# Antibody edits against a Bacteroidaceae HTH-domain protein

The target is an HTH domain-containing protein from Bacteroidaceae; the sequence used may be only one domain of it. Helix-turn-helix domains commonly bind DNA.

Target sequence: MNTLVQLHRILELHQLIRSERTGHYTDLAAKLHVSVRTISNYFDELREMGAKIGFDELHTTYYYKNGFDMVYRFEIKVSSTEDNMLREEPTRISDG

The site mixes a greasy, aromatic patch (Y25, V36, I39, F43, F55, Y62) with charge. R37, R47, K52 and K65 are basic; D44, E48 and E57 are acidic. H24, S40, N41, G50, A51, I53, G54 and T60 complete it.

The binder is an antibody Fv. The prefixes H: and L: mark its heavy and light chains, and residues without a prefix belong to the target. Numbering simply counts along each chain shown.

Starting design, VH then VL: VH: QVQLQQPGAELVKPGASVKLSCKASGYTFEDDEIHWVKQRPGRGLEWIGRIIFENGETKYNEKFKSKATLTVDKPSSTAYMQLSSLTSEDSAVYYCARGLILDDDFDFYWGQGTTVTVSS VL: QAVVTQESALTTSPGETVTLTCRSSTGTVSGGYSVNWVQEKPDHLFTGLIGGTDGRRPGVPARFSGSLIGNKAALTITGAQTEDEAIYFCALYFKSTWVFGGGTKLTVL

Structure prediction before any mutation:
Amino acid sequence: MNTLVQLHRILELHQLIRSERTGHYTDLAAKLHVSVRTISNYFDELREMGAKIGFDELHTTYYYKNGFDMVYRFEIKVSSTEDNMLREEPTRISDG
Amino acid sequence: QVQLQQPGAELVKPGASVKLSCKASGYTFEDDEIHWVKQRPGRGLEWIGRIIFENGETKYNEKFKSKATLTVDKPSSTAYMQLSSLTSEDSAVYYCARGLILDDDFDFYWGQGTTVTVSS
Amino acid sequence: QAVVTQESALTTSPGETVTLTCRSSTGTVSGGYSVNWVQEKPDHLFTGLIGGTDGRRPGVPARFSGSLIGNKAALTITGAQTEDEAIYFCALYFKSTWVFGGGTKLTVL
């Protein structure tokens, strides 16, 4: 899904900024396989969420100037169905 | 030390255009945004726009989209702002300022400004 | 389009605490804005004081602080000095653009 790809890219960007391992904005574009314009748009999205982002010239990295963190929970659940009778033994269904 | 060099003054006629320069010395523009700011007495400061030196990408204050055009010349380490269709409202001091790409801080090294006077 | 409003002028005395404010026409200056404070001294000498709403820039005296107060951004000078006489601009980062206030002329007598 295009939406899942964009979510993964924004989350990866967030983790790179939080861990201070970004490089220049062009390095981010290469790492995430997007244009530099897309990197700029992602920064705008993070800022709209409340991030304050700076660039450290000495260490060549973007970093959060505030305590910004994206806290999220992503769960995928598969409900048990009558299809369990297609197996010799019921499979425990993982929950989130 | 970062230095941004701007001409001191430009005298221009109404209806004409002027191209203001901002030349960097003491570093390269590779990682910089060049911002342009207008100052009129009693009117404060107005952000005009910025240009990413490396790729020429611009962002404008909507108020100035039809007035200003930002460009860069990488070989000369010079950013330019062209102001078109000049009126007396365009008489002001125009600053260029260096900022870091995608940085939230308004941590600019400021040029000394160019005074543009529009008179008949 | 946002309009940023500041006091036009304030007068204080050496040793006094003074607070300059910065208000957006679009409502509350919330944590989603990046608020910057810039000092202008004679001969167009611009110095960044505060970035990221409350982040004091390196080399800026500790008497300068930034904050949010109610629905406004604020620059507080605790123990004003005569050299603090200047024009102070706030700048708001909003939707990838910068909007400046009109500036506050601070007089220290």
């Amino acid at each position: 899904m295009n939406t899942l790809v964009q979510l993964h890219r924004i989350l990866e960007l967030h983790q790179l900024i939080r861990s201070e391992r970004t490089g220049h904005y062009t390095d981010l574009a290469a790492k995430l396989h997007v244009s530099v314009r897309t990197i700029s748009n992602y920064f705008d999205e993070l800022r709209e969420m409340g991030a304050k982002i700076g660039f450290d010239e000495l260490h060549t990295t973007y970093y959060y100037k505030n305590g910004f963190d994206m806290v999220y929970r992503f769960e995928i659940k598969v409900s048990s169905t009558e299809d369990n009778m297609l197996r010799e033994e019921p499979t425990r269904i993982s929950d989130g | 030390q970062v230095q941004l060099q701007q001409p001191g003054a430009e005298l221009v006629k109404p209806g004409a255009s002027v191209k203001l320069s901002c030349k960097a010395s003491g570093y390269t523009f590779e990682d910089d945004e060049i911002h342009w700011v207008k100052q009129r007495p009693g009117r404060g400061l107005e952000w005009i726009g910025r240009i990413i030196f490396e790729n020429g990408e611009t962002k404008y204050n909507e108020k100035f989209k039809s007035k200003a055009t930002l460009t860069v010349d990488k070989p000369s380490s010079t950013a330019y702002m062209q102001l078109s269709s000049l009126t007396s409202e365009d008489s002001a001091v125009y600053y260029c300022a260096r900022g870091l790409i995608l940085d939230d801080d308004f941590d600019f090294y400021w040029g000394q400004g160019t005074t543009v006077t529009v008179s008949s | 389009q946002a309009v940023v409003t500041q006091e036009s002028a304030l007068t204080t005395s050496p040793g006094e605490t003074v607070t300059l404010t910065c208000r957006s026409s679009t409502g509350t200056v919330s944590g989603g804005y990046s608020v910057n404070w810039v000092q202008e001294k004679p001969d167009h000498l611009f110095t960044g004081l505060i970035g990221g709403t409350d982040g004091r820039r390196p080399g800026v005296p500790a008497r300068f602080s930034g904050s949010l107060i109610g629905n406004k951004a604020a620059l507080t000078i605790t123990g004003a000095q005569t050299e603090d006489e200047a024009i102070y601009f706030c700048a708001l980062y909003f939707k990838s653009t910068w909007v400046f206030g009109g500036g506050t002329k601070l007089t220290v007598l």

Nothing here has been tested at the bench: the structures are computed, and so is every effect on binding. Each candidate is compared with the running best, which at first is the starting design.

## 1. I to L at position H:52, D to T at position H:103

H:I52, in CDR-H2, rests against Y25. H:D103, in CDR-H3, touches G54, hydrogen-bonds to the backbone of F55 and forms a salt bridge with K65.

If the binder undergoes this pair of edits, its complex with the target is predicted to form far less readily. The model offers no reliable placement for either new side chain, so the contacts don't explain the drop or divide it between the edits. The starting design remains the running best.

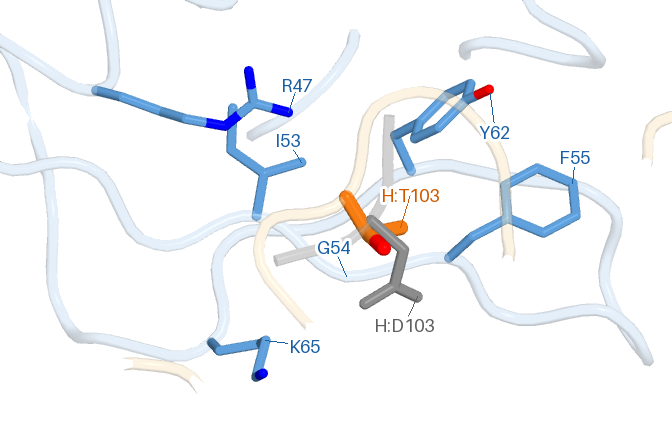
Close-up of D to T at position H:103, with the old side chain in gray, the new one in orange and target residues R47, I53, G54, F55, Y62 and K65 in blue. The close-ups each come from a single predicted structure, whose polar contacts are dashed; the text counts only contacts that most of the models share.

## 2. D to Y at position H:31, D to T at position H:103, K to S at position L:95

H:D31, in CDR-H1, hydrogen-bonds to H24. H:D103 holds the G54, F55 and K65 contacts described above. L:K95, in CDR-L3, has no steady contact.

It is through these three edits that the binder is modified, and its predicted affinity for the target falls steeply. Again the new side chains have no trustworthy pose, and nothing isolates the cause. The starting design stays in place.

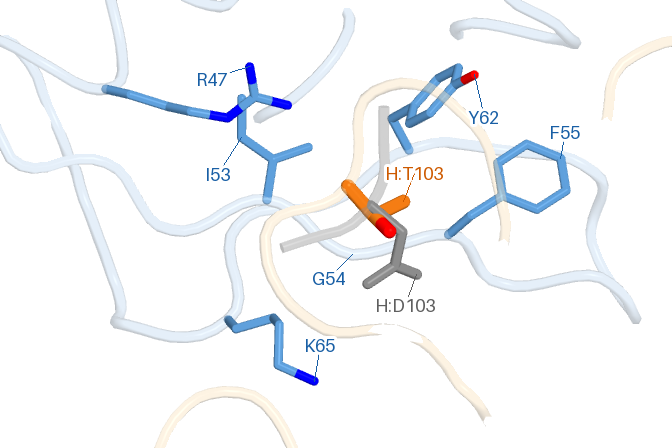
Close-up of D to T at position H:103 in this triple edit, with target residues R47, I53, G54, F55, Y62 and K65.

## 3. D to Y at position H:32, G to V at position L:31

H:D32, in CDR-H1, and L:G31, in CDR-L1, both lack a steady target contact.

By the model's reckoning, this variant is a stronger binder than the running best. H:Y32 now touches and hydrogen-bonds to E57, while L:V31 meets G50 and makes a backbone hydrogen bond to K52. H:R98 loses its salt bridge with E57. A plausible reason is that tyrosine brings an aromatic ring to E57 and removes a like charge nearby, though the valine may contribute too. Both edits carry forward.

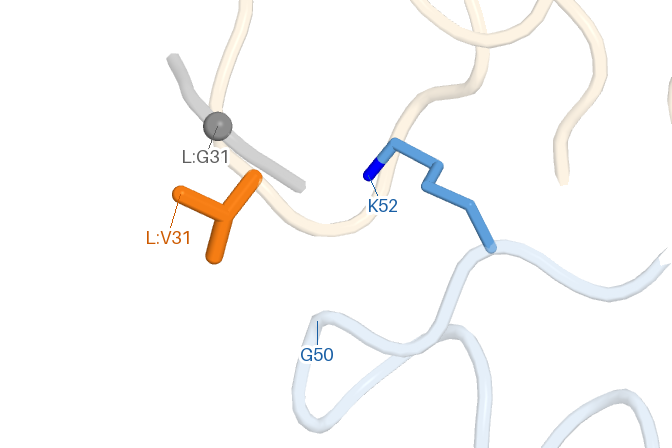
Close-up of G to V at position L:31, with target residues G50 and K52.

## 4. Y to K at position H:32, L to E at position H:102

H:Y32 contacts E57. H:L102, in CDR-H3, sits against S40, F43 and Y62, and its backbone hydrogen-bonds to R47.

Next to the running best, this variant is predicted to bind the target far worse. No dependable pose emerges for either new residue. Placing a charged glutamate where leucine met F43 and Y62 is a likely cost, but the lysine edit is not separated from it. Neither edit is kept.

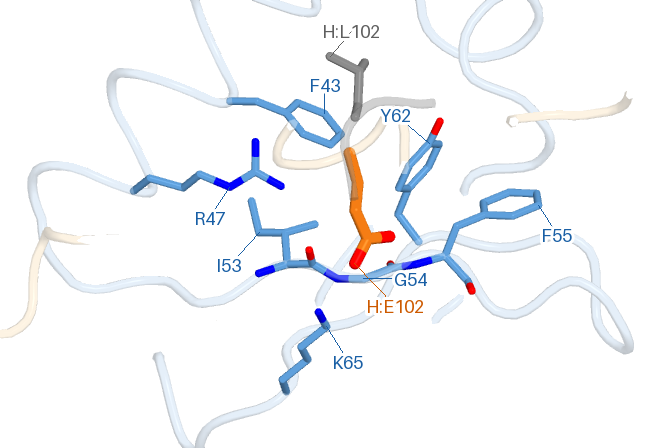
Close-up of L to E at position H:102, the variant laid onto the earlier design's pose, with target residues F43, R47, I53, G54, F55, Y62 and K65.

## 5. I to L at position H:52, L to F at position H:102

H:I52 lies against Y25, and H:L102 against S40, F43 and Y62.

Together, these edits appear to improve predicted binding to the target. H:L52 keeps the Y25 contact. H:F102 keeps its predecessor's contacts, including the backbone hydrogen bond to R47, and adds Y25, V36 and I39. H:N55 loses a hydrogen bond to Y25. The larger aromatic side chain probably covers more of the greasy patch, although the pair is scored as one. Both edits join the running best.

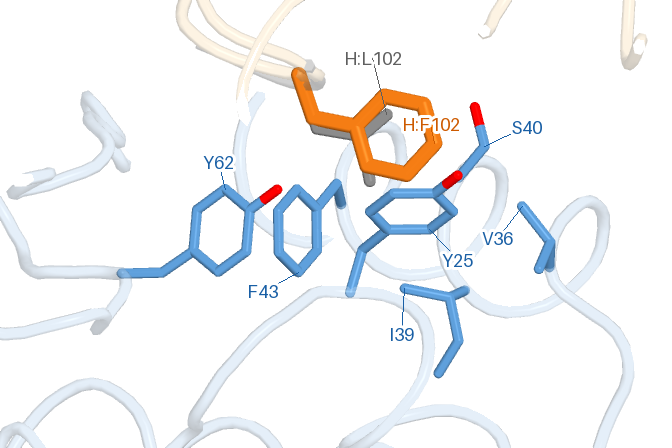
Close-up of L to F at position H:102, with target residues Y25, V36, I39, S40, F43 and Y62.

## 6. Y to Q at position H:32, G to L at position L:52

H:Y32 touches and hydrogen-bonds to E57. L:G52, in CDR-L2, only grazes K52.

If the binder undergoes these edits, its complex with the target is expected to form far less readily. The model gives no firm position for either replacement. Glutamine is polar but has no aromatic ring, which may matter beside E57; the bulk of leucine at L:52 is an equally open suspect. The running best is unchanged.

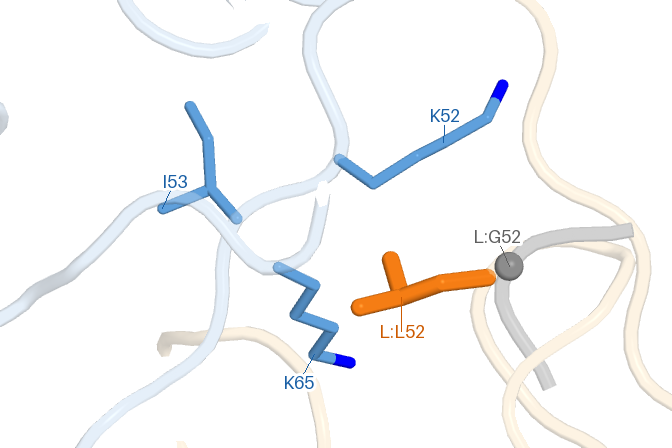
Close-up of G to L at position L:52, the variant laid onto the earlier design's pose, with target residues K52, I53 and K65.

## 7. D to Y at position H:31, I to A at position H:101, G to D at position L:55

H:D31 now touches F55 and sits close to E57, a like charge. H:I101, in CDR-H3, lies against Y25 and makes a backbone hydrogen bond to Y62. L:G55, in CDR-L2, has no steady contact.

It is through these three edits that the binder is modified, and its predicted affinity for the target rises. H:Y31 reaches H24, F55, E57 and T60, with a hydrogen bond to T60. H:A101 keeps both of its predecessor's contacts, and L:D55 gains none. Swapping an acid near E57 for an aromatic residue is the likeliest help, but the edits are not tested apart. All three carry forward.

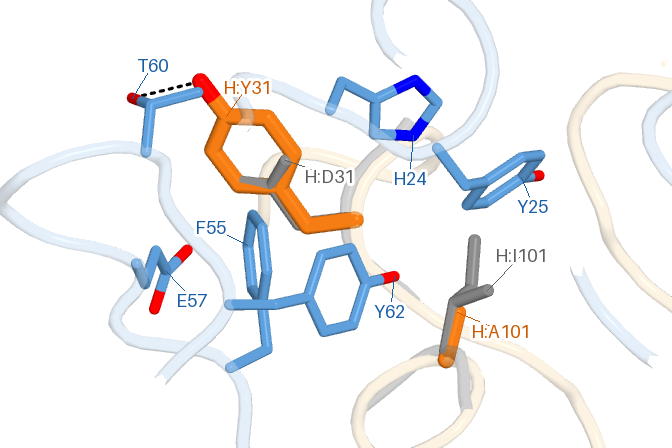
Close-up of D to Y at position H:31 and I to A at position H:101, with target residues H24, Y25, F55, E57, T60 and Y62.

## 8. L to I at position H:52, Y to E at position L:93

H:L52 rests against Y25. L:Y93, in CDR-L3, touches and hydrogen-bonds to R47.

By the model's reckoning, this variant is a far weaker binder than the running best. H:I52 still meets Y25, but L:E93 has no steady contact. H:Y31 loses T60, and H:D104 loses its packing against K52 and I53, while H:K59 gains a salt bridge with D44. These changes don't clearly explain so large a drop, since an acid might be expected to suit R47. Neither edit is kept.

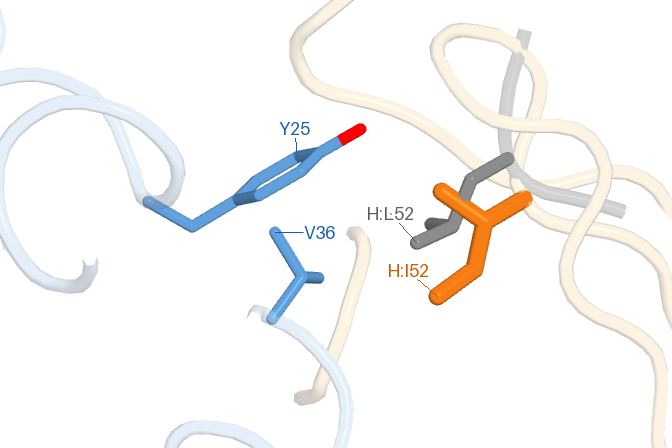
Close-up of L to I at position H:52, with target residues Y25 and V36.

## 9. L to I at position H:52, L to H at position H:100, F to L at position H:102

H:L52 meets Y25 and H:L100, in CDR-H3, meets F55. H:F102 covers Y25, V36, S40, F43 and Y62, with a backbone hydrogen bond to R47.

Next to the running best, this variant is predicted to bind the target worse. H:I52 and H:H100 keep their partners, but H:L102 loses V36 and Y62, and H:Y31 loses F55 and E57. The smaller, non-aromatic side chain at H:102 may leave the greasy patch less well filled, though three edits share the result. The running best stands.

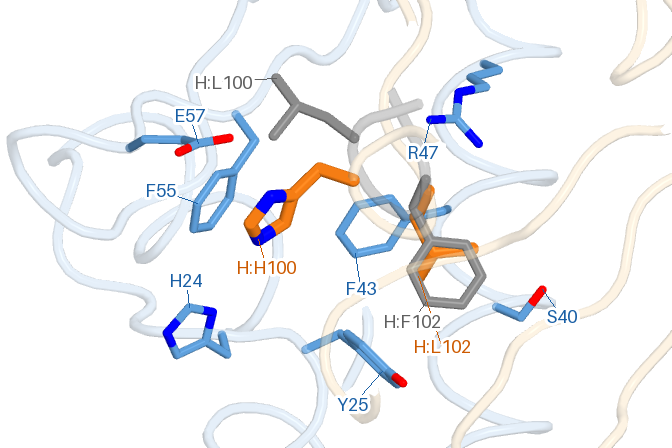
Close-up of F to L at position H:102 and L to H at position H:100, with target residues H24, Y25, S40, F43, R47, F55 and E57.

## 10. D to T at position H:103, Y to L at position L:93

H:D103 touches G54, hydrogen-bonds to the backbone of F55 and pairs with K65. L:Y93 holds R47.

Together, these edits appear to have about no effect on predicted binding to the target. H:T103 gives up the K65 salt bridge but meets I53, G54 and Y62; L:L93 keeps only a marginal contact with R47. Threonine's new contacts may offset the lost charge pairing. The running best is not replaced.

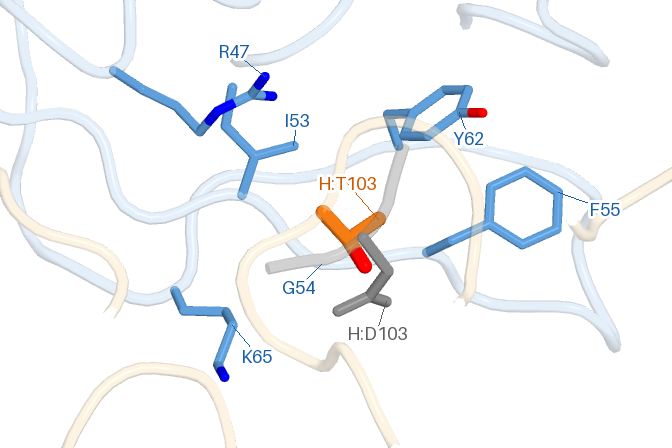
Close-up of D to T at position H:103 alongside the L:93 edit, with target residues R47, I53, G54, F55, Y62 and K65.

## 11. Y to D at position H:31, L to H at position H:100, F to L at position H:102

H:Y31 contacts H24, F55, E57 and T60. H:L100 meets F55, and H:F102 covers the patch from Y25 to Y62.

If the binder undergoes these edits, its complex with the target is predicted to form less readily. H:D31 hydrogen-bonds to H24 but returns a like charge to E57. H:H100 touches F55 and E57, and H:L102 loses V36. Less aromatic surface and the acid near E57 are probable costs, with no way to rank them. None of the edits is adopted.

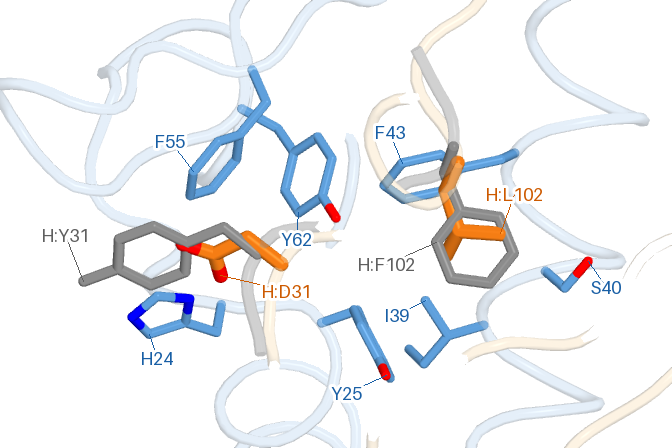
Close-up of F to L at position H:102 and Y to D at position H:31, with target residues H24, Y25, I39, S40, F43, F55 and Y62.

## 12. N to A at position H:55, D to T at position H:103

H:N55, in CDR-H2, makes only slight contact with V36. H:D103 has the G54, F55 and K65 contacts.

It is through these two edits that the binder is modified, and its predicted affinity for the target rises. H:A55 rests against Y25 and V36 and makes a backbone hydrogen bond to Y25. H:T103 meets I53, G54 and Y62, with a backbone hydrogen bond to R47. A small, apolar alanine plausibly suits Y25 and V36 better than a polar asparagine, but the edits arrive together. Both carry forward.

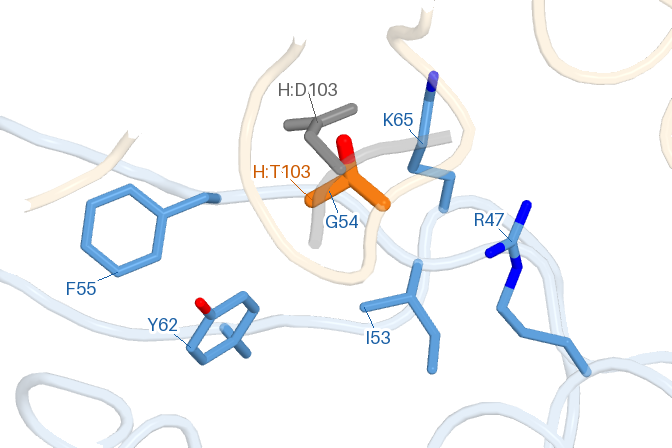
Close-up of D to T at position H:103 alongside the H:55 edit, with target residues R47, I53, G54, F55, Y62 and K65.

## 13. T to N at position H:28, D to T at position H:104

H:T28, in CDR-H1, just brushes E57. H:D104, in CDR-H3, forms a salt bridge with R47, touches K52, and hydrogen-bonds to I53 through both backbone and side chain.

By the model's reckoning, this variant is about as good a binder as the running best. H:N28 behaves like its predecessor, while H:T104 keeps only contact with R47. L:D54 gains a salt bridge with K52, which may compensate for some of the lost charge pairing. The running best holds.

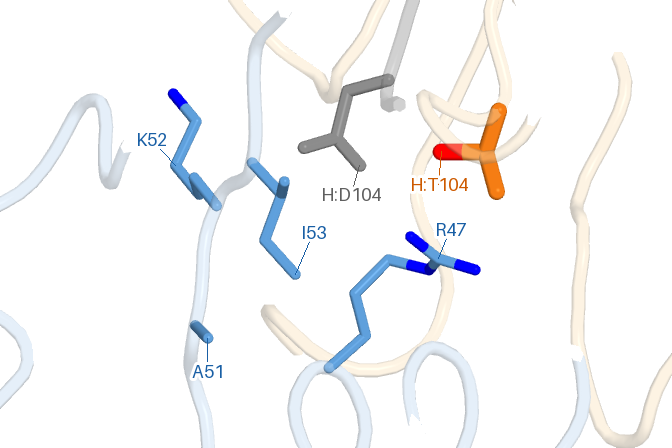
Close-up of D to T at position H:104, with target residues R47, A51, K52 and I53.

## 14. E to D at position H:33, E to D at position H:57, S to A at position L:34

H:E33, in CDR-H1, has no steady contact. H:E57, in CDR-H2, touches R37 and forms a salt bridge with it. L:S34, in CDR-L1, lies at the edge of R47 and K52.

Next to the running best, this variant is predicted to bind the target about equally well. H:D57 keeps the contact and salt bridge with R37, as expected when one acid replaces another. H:D33 stays without a partner, and L:A34 makes only marginal contact with R47. The running best is retained.

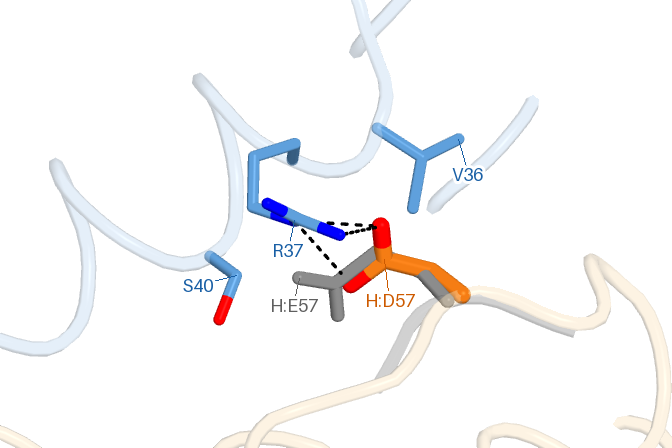
Close-up of E to D at position H:57 in this triple edit, with target residues V36, R37 and S40.

## 15. S to A at position L:34, K to S at position L:95

L:S34 has only marginal contact with R47 and K52. L:K95 makes a backbone hydrogen bond to E48.

Together, these edits appear to have about no effect on predicted binding to the target. L:A34 has no steady partner, and L:S95 is left with a faint contact to E48. H:D104 loses its hydrogen bonds to I53 and H:D105 its salt bridge with K65, while L:D54 gains one with K52. Gains and losses may cancel. The running best remains.

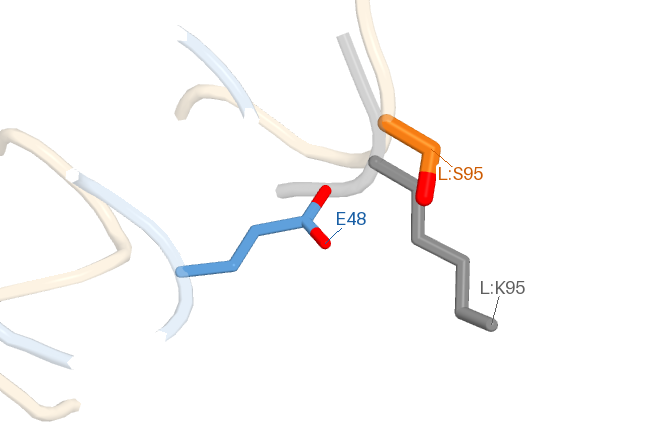
Close-up of K to S at position L:95, with target residue E48.

## 16. D to T at position H:104, K to S at position L:95

H:D104 pairs with R47 and hydrogen-bonds to I53; L:K95 makes its backbone hydrogen bond to E48.

If the binder undergoes these edits, its complex with the target is predicted to form about as readily. H:T104 still touches R47, and L:S95 hardly meets E48. H:T103 loses I53 and Y62, while L:D54 gains a salt bridge with K52. That new pairing may offset part of the loss. Neither edit is taken up.

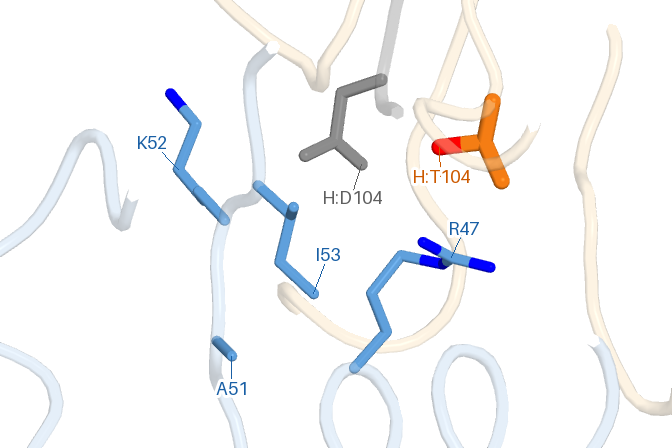
Close-up of D to T at position H:104 alongside the L:95 edit, with target residues R47, A51, K52 and I53.

## 17. E to D at position H:57, K to S at position L:95

H:E57 pairs with R37, and L:K95 makes a backbone hydrogen bond to E48.

It is through these two edits that the binder is modified, and its predicted affinity for the target holds roughly steady. H:D57 preserves the salt bridge with R37, L:S95 keeps only a slight contact with E48, and L:D54 gains a salt bridge with K52. Retaining the acid at H:57 probably explains why little changes there. The running best is not displaced.

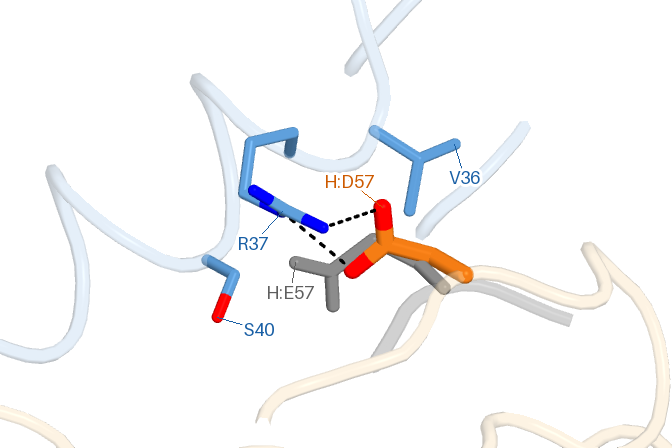
Close-up of E to D at position H:57 alongside the L:95 edit, with target residues V36, R37 and S40.

## The overall best

The best design is the candidate from section 12, predicted to bind far better than the starting design. It carries Y31, Y32, L52, A55, A101, F102 and T103 in the heavy chain, and V31 and D55 in the light chain.

Final design, VH then VL: VH: QVQLQQPGAELVKPGASVKLSCKASGYTFEYYEIHWVKQRPGRGLEWIGRILFEAGETKYNEKFKSKATLTVDKPSSTAYMQLSSLTSEDSAVYYCARGLAFTDDFDFYWGQGTTVTVSS VL: QAVVTQESALTTSPGETVTLTCRSSTGTVSVGYSVNWVQEKPDHLFTGLIGGTDDRRPGVPARFSGSLIGNKAALTITGAQTEDEAIYFCALYFKSTWVFGGGTKLTVL

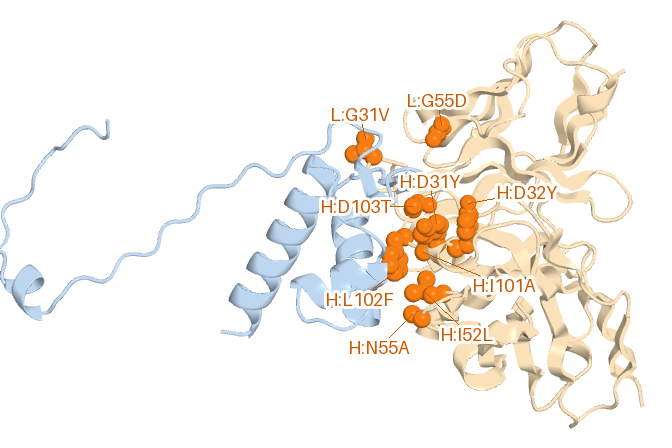
The whole final complex, with the target in pale blue, the binder in pale orange and the side chains that differ from the start as orange spheres.

## What this target wants from a binder

The predictions favor a heavy chain that carries most of the interface. At H:102 they favor a large aromatic side chain against Y25, S40, F43 and Y62. Phenylalanine appears in the gains, leucine in weaker variants and glutamate in a severe loss, always with other edits.

Near E57, tyrosine is favored at H:31 and H:32. Lysine and glutamine at H:32 both appear in large predicted losses, so neither positive charge nor polarity alone seems an adequate substitute for the ring. Aspartate at H:31 puts like charges close together. Even so, tyrosine at H:31 also appears in one early failure, so its benefit may depend on context.

Around Y25, small apolar alanine looks suitable at H:55 and is tolerated at H:101. Leucine and isoleucine at H:52 both reach Y25, and no trial separates them. Leucine at H:100 meets F55; histidine there occurs only in weaker combinations.

Charge helps where it has an opposite partner. An acid at H:57 suits R37, whether glutamate or aspartate. In the final model, H:K59 pairs with D44, H:D104 with R47, and H:D105 and L:D55 with K65. Yet threonine at H:104 is predicted to cost little, so not every salt bridge seems essential. Position H:103 depends on context: threonine appears in losses, a neutral result and a gain.

In the light chain, valine at L:31 accompanies a gain, and tyrosine at L:93 contacts D44 and R47. Leucine at L:93 is tolerated in one pair, while glutamate there and leucine at L:52 each occur in large predicted losses and are best avoided until tested alone. L:95 accepts lysine or serine in the final background.